Designing a minibinder against Csx3

The target was the CRISPR-associated protein Csx3 from Cyanobacteriota.

Target sequence: MNSGWSVTTPEQFVEAVQEIEAQLVGSLPILINGRGPVWGYGMLLHAAHPSPAIATYDPRLGYVIVQTHDERFQLGKTIHLS

Starting binder sequence: MEVALINFPFFKAKGKTFLLANIVKAKTKKEAEEAVEKVVEQQIEVIEKAAEGGEEEEGEDAVSPKEAIEHIKKTDIAKALIALLELA

All structures and binding changes described here are computational predictions, not experimental observations.

Round 1. V46Q and V63M together ranked better than the starting design, and the double variant became the current lead. Binder position 46, in the first helix, made no lasting contact with the target as either residue. At loop position 63, valine had not engaged the target either, but methionine reached target R35. Its long, flexible side chain can lie along the aliphatic part of an arginine, a plausible source of the gain. Binder L19, on the second strand, also picked up a backbone hydrogen bond to target V7 and a contact with target W39.

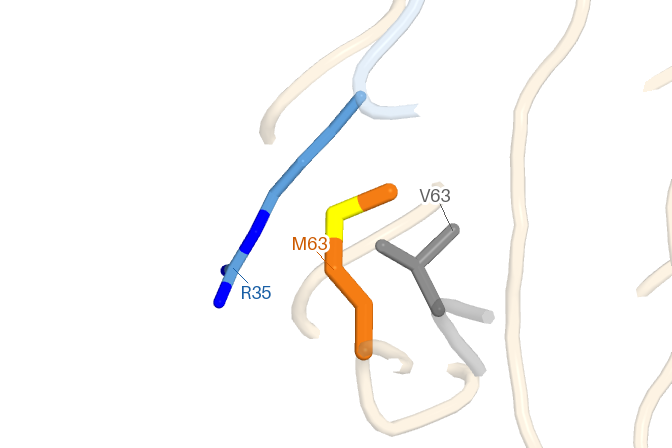
V63M beside target R35, with the old side chain in gray, the new one in orange and the target in blue. Here and below, any dashes link polar atoms that lie close in one sampled model; only those that persist from model to model count as bonds in the text.

Round 2. With E2A and A88R, computed binding was essentially unchanged, and the lead stayed as it was. Binder E2 had rested against target L28, whereas alanine only grazed target P29. At the other end of the binder, the backbone of A88 had hydrogen-bonded to target R72, which arginine hardly reached. Binder A4 lost its backbone bonds to target P29 and L31, but neighboring V3 formed one to P29, perhaps in compensation.

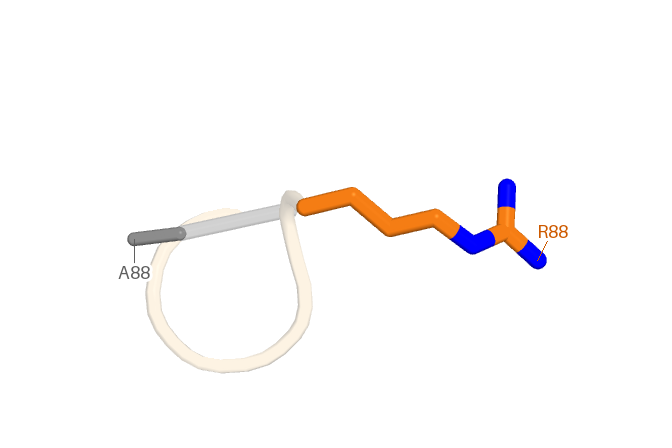
A88R, with the old binder superposed on the new pose and no target residue near enough to draw.

Round 3. A35I was expected neither to help nor to hurt, and was not kept. Alanine at this position in the binder's first helix had no persistent target contact, and the larger isoleucine merely brushed target M1 and N2. A glancing contact with a chain terminus probably buries too little surface to matter.

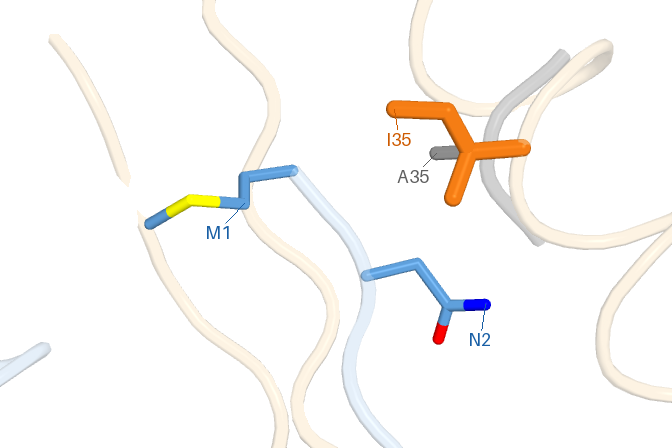
A35I near target M1 and N2.

Round 4. The pair A4P and I6V was computed to be unfavorable and was dropped. Both sites lie on the binder's first strand, which paired with the target's strand around L31. Binder A4 had made backbone hydrogen bonds to target P29 and L31. Proline, which has no amide hydrogen to donate, lost them and lay against target I30 instead. At position 6, valine kept the backbone bonds to target L31 and N33 but gave up isoleucine's contacts with target I20, I30 and L44. Weaker strand pairing, poorer hydrophobic filling or both could account for the result.

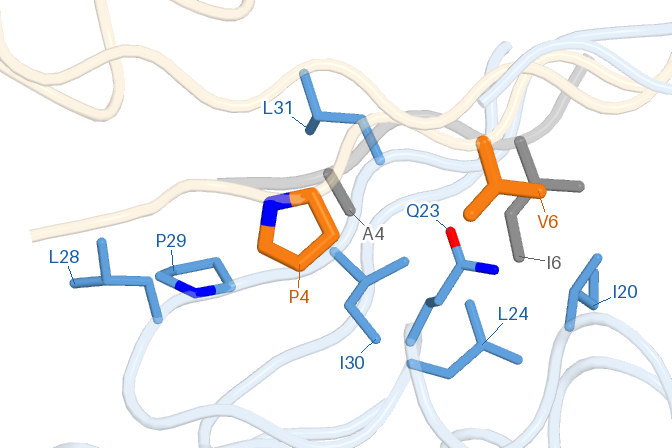
I6V and A4P among target I20, Q23, L24, L28, P29, I30 and L31.

Round 5. L5V with E67R ranked about level with the current lead and did not replace it. Valine, well suited to a strand, preserved the contact that binder L5 had made with target L31. Position 67, in the binder's second helix, held no target residue with either charge. Binder L19 lost the contacts it had gained in round 1 without an evident penalty.

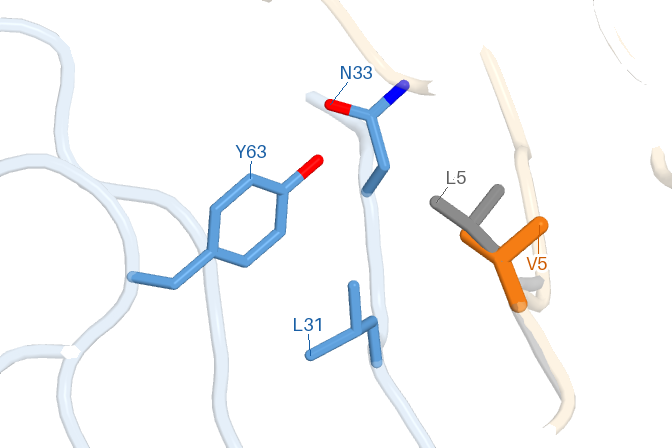
L5V with target L31, N33 and Y63.

Round 6. Computed binding went down with N7H and A88L, so neither was retained. Binder N7, on the first strand, had hydrogen-bonded to target N33; histidine still touched that residue but made no such bond. Leucine at position 88 traded the backbone bond to target R72 for packing against R72 and F73, and the binder moved on the target. Since the R72 bond had also disappeared in round 2 at no net cost, N7H seemed the likelier cause, though it was not tested alone.

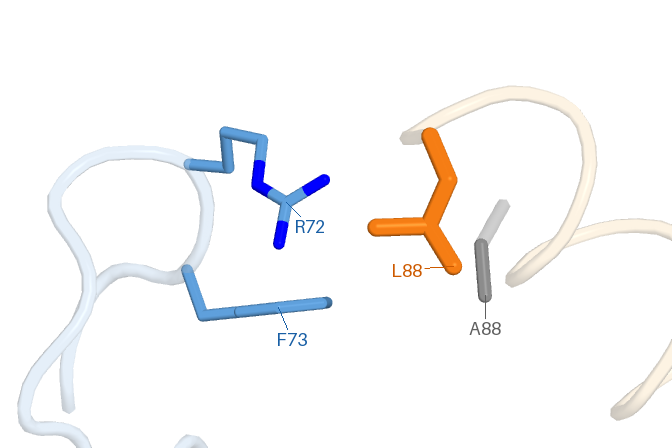
A88L beside target R72 and F73.

Round 7. E31D and M63V ranked worse and were discarded. Binder position 31, in the first helix, stayed clear of the target with either acid. Restoring valine at position 63 reduced methionine's packing against target R35 to a marginal touch. That fitted the idea from round 1 that reach matters here, although aspartate is also a poorer helix former than glutamate and may have contributed.

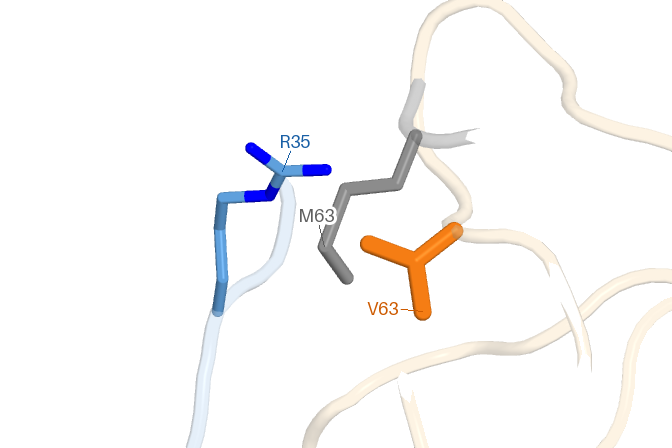
M63V next to target R35.

Round 8. Introducing E2K and F10K was expected to hurt, and the lead was left unchanged. Lysine at binder position 2 lay against target L28 just as glutamate had. On the first strand, binder F10 had covered target G36 and P37; lysine kept P37 and made a backbone hydrogen bond to target R35, but lost G36. A flat ring probably suits this glycine-proline surface better than a flexible, charged chain, especially with an arginine nearby.

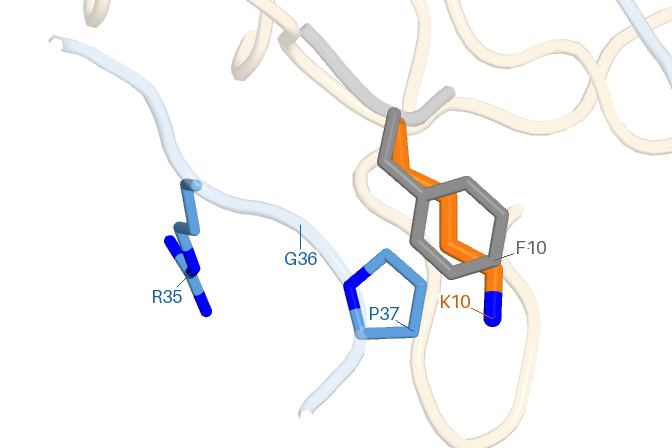
F10K with target R35, G36 and P37.

Round 9. P9Y and V36S were computed to be strongly favorable, giving a new current lead. Binder P9 had made no lasting target contact, whereas tyrosine hydrogen-bonded to target N33 and lay over target G34. Next door, binder F8 gained a backbone bond to target R35 and a contact with target F13, while losing packing against I32 and N33. Removing proline may have freed the first strand to pair further along the target, with the ring covering a surface left open by glycine. Binder position 36, in the first helix, stayed off the target, so the contacts pointed to P9Y without excluding an indirect effect of V36S.

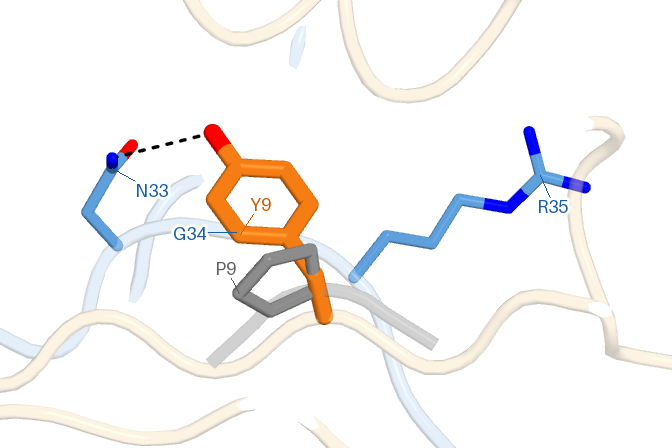
P9Y with target N33, G34 and R35.

Round 10. Q43M made no appreciable difference to the ranking and was not carried forward. Neither side chain at this site in the binder's first helix engaged the target. A salt bridge appeared elsewhere, between binder E67 and target R35, but brought no net predicted benefit, as is common for exposed ion pairs.

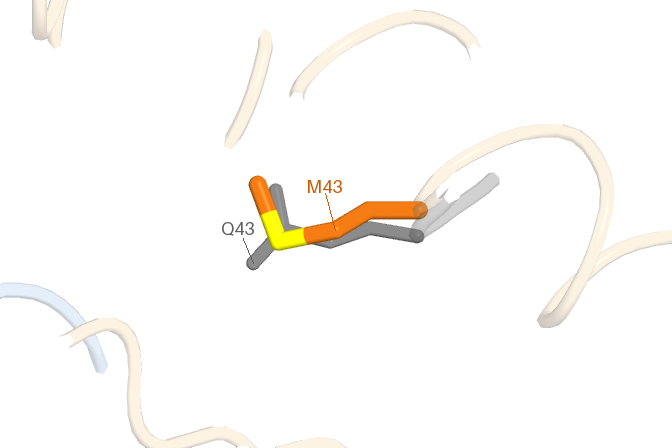
Q43M, with no target residue close enough to show.

Round 11. A35I, now made on the lead containing Y9, was again computed to be neutral and was set aside. This time isoleucine made no sustained contact with the target at all. Together with round 3, this suggested that extra hydrophobic bulk at binder position 35 had nothing useful to reach.

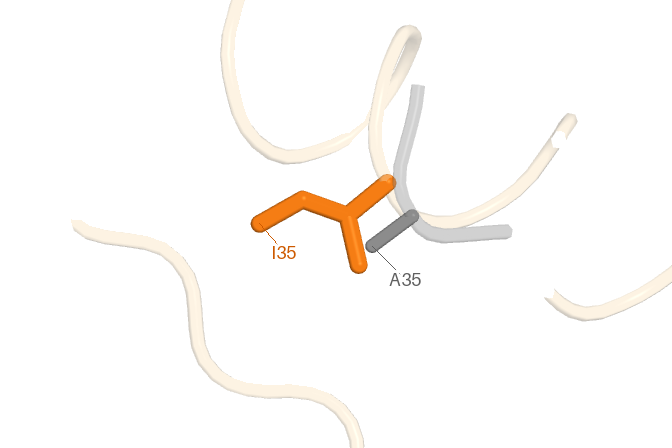
A35I, with no target residue within drawing distance.

Round 12. L5F combined with I23K ranked far worse and was rejected. Binder L5 had sat against target L31 and N33, while phenylalanine contacted P29 and L31. On the second strand, binder I23 had lain against target Q23 and L24; lysine turned to target M1 and L28, with a backbone bond to M1. The binder was displaced, and the backbone bond to target P29 passed from binder A4 to I6, suggesting that the strand had slipped in register. The bulky ring, the charge beside a hydrophobic patch, or both might have caused this.

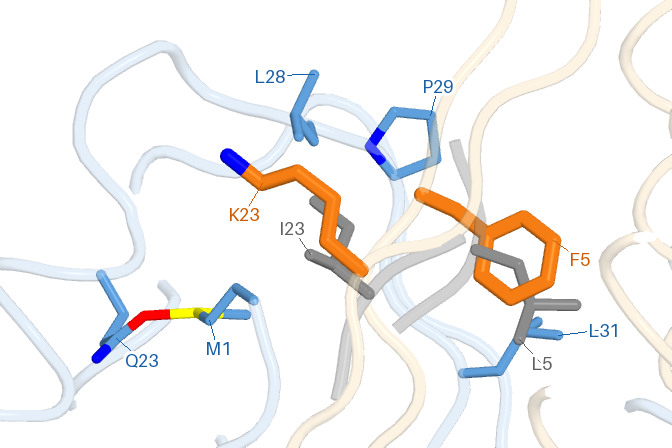
I23K and L5F with target M1, Q23, L28, P29 and L31, the old binder superposed on the new pose.

Round 13. For E2I and A80Y, computed binding went down, and the lead was retained. Isoleucine at binder position 2 only skimmed target L28 and P29, where glutamate had packed against L28. In the third helix, binder A80 had touched target Y63, and tyrosine kept that contact while adding target L81. Binder K25 lost its contact with target L28. These changes did not clearly explain the decline, although a large ring may fit poorly where alanine had let the helix sit close.

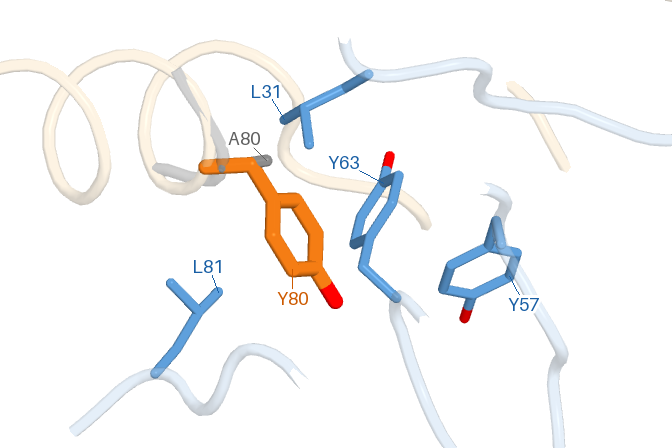
A80Y among target L31, Y57, Y63 and L81.

Round 14. Y9F and L84A were computed to be unfavorable as a pair and were not adopted. Phenylalanine at binder position 9 still covered target G34 but, lacking the hydroxyl, lost the hydrogen bond to target N33. In the third helix, binder L84 had spanned target P29, L31 and F73, whereas alanine reached only L31. Either loss could have been responsible, and a new bond from binder H71 to target N33 apparently did not make up the difference.

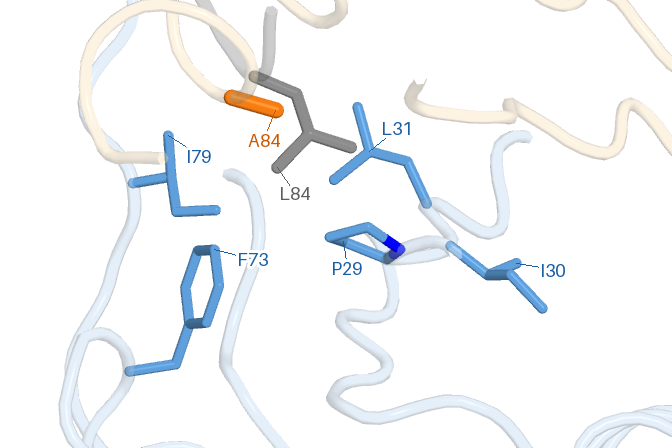
L84A with target P29, I30, L31, F73 and I79.

Round 15. I6K with N7Q was expected to hurt severely, and both were discarded. Binder I6 had nestled among target I20, I30 and L44 while its backbone paired with L31 and N33, and binder N7 had hydrogen-bonded to target N33. The variant docked in a different way altogether: lysine scarcely reached target T8, and glutamine made a backbone bond to target V7 and lay against P37. The cost of burying a charge in the hydrophobic site probably disfavored the original arrangement, though N7Q may have shared the blame.

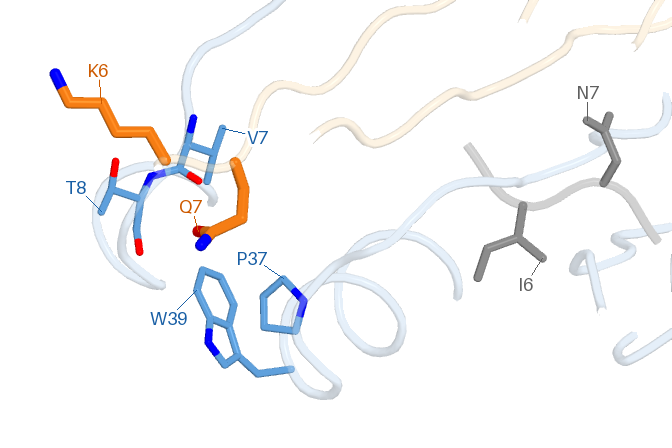
I6K and N7Q with target V7, T8, P37 and W39, the old binder overlaid on the new pose.

Round 16. T75Q left computed binding about where it was, so threonine stayed. In the loop before the binder's third helix, T75 had touched target Y57. Glutamine kept that contact, added a hydrogen bond to Y57 and reached target N33, while binder I77 lost its contact with N33. The new bond may have done little more than replace one to water.

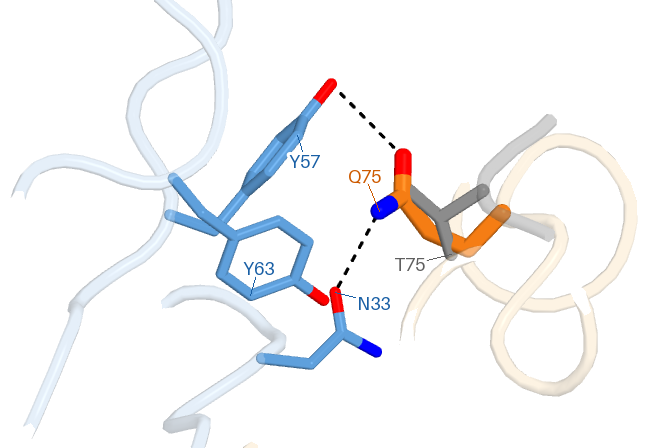
T75Q with target N33, Y57 and Y63.

Round 17. On its own, M1S ranked better and became the current lead. Binder M1 had rested on target P29, and serine made no lasting contact. Elsewhere, binder F8 regained target I32, binder F10 reached target F13, and binder V39 met target M1, while the K25 and I77 contacts with target L28 and N33 faded. The lost methionine contact does not explain a gain; a smaller terminal residue may have let the first strand settle better.

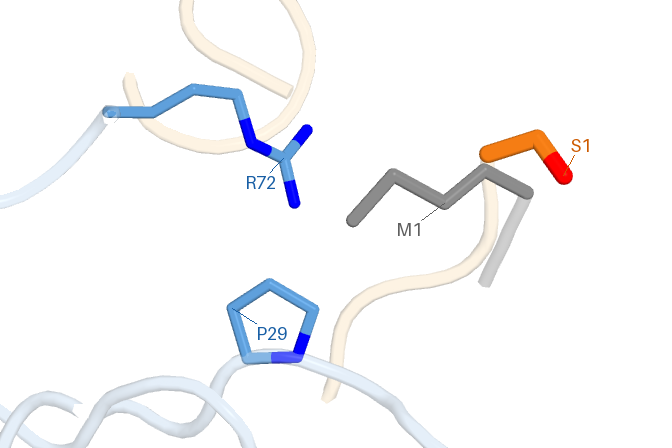
M1S with target P29 and R72.

Round 18. Q46S was computed to be neither favorable nor unfavorable, and glutamine was kept. Binder Q46 had only grazed target S3 and G4, and serine fell short of them. The contact between binder V39 and target M1 also vanished. This indifference suggested that the gain in round 1 had not depended on glutamine's own contacts.

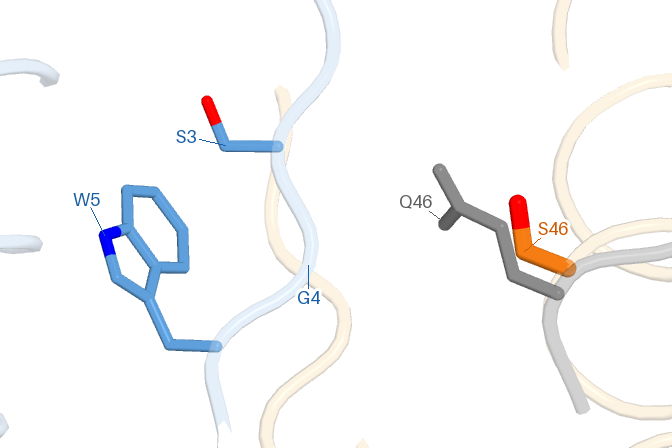
Q46S near target S3, G4 and W5.

The best design overall was the lead from round 17, carrying M1S, P9Y, V36S, V46Q and V63M. It ranked far better than the starting design, and its interface was predicted with confidence.

Final binder sequence: SEVALINFYFFKAKGKTFLLANIVKAKTKKEAEEASEKVVEQQIEQIEKAAEGGEEEEGEDAMSPKEAIEHIKKTDIAKALIALLELA

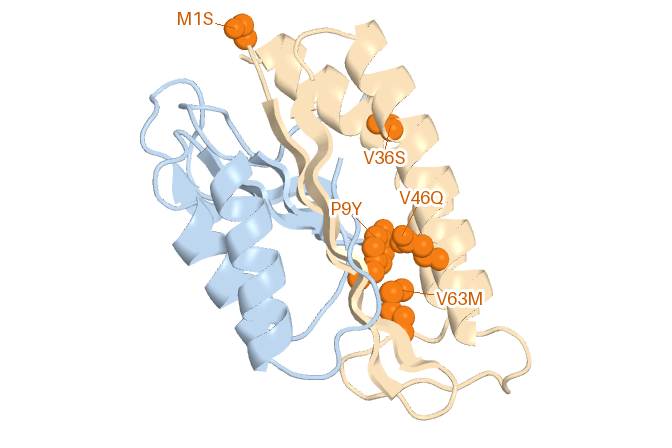
The final complex, with the target in pale blue, the binder in pale orange and the side chains that differ from the start as orange spheres.

Taken together, the predictions favored a binder whose first strand paired with the target backbone from P29 to R35, using binder positions 4, 6, 8 and 10. That strand carried a branched hydrophobe, I6, against target I20, I30 and L44, and aromatic rings at F8, against target F13, I32, Y41 and L44, and at F10, over target G36 and P37. F8 itself was never varied. Target N33 appeared to suit hydrogen-bonding partners, supplied by binder N7 and Y9, with the tyrosine also covering target G34.

Around this core, the favored designs had a moderate aliphatic residue at binder position 5, isoleucine at 23 against target Q23 and L24, methionine at 63 reaching target R35, alanine at 80 against target Y63, leucine at 84 against target L31 and F73, and a small serine at position 1. The predictions argued against proline in the pairing strand, lysine at 6, 10 or 23, large rings at 5 or 80, and shortening I6 or L84, although each was judged alongside a second substitution. Changes at first-helix positions 35, 43 and 46, and an extra polar contact at 75, offered no computed advantage when made alone.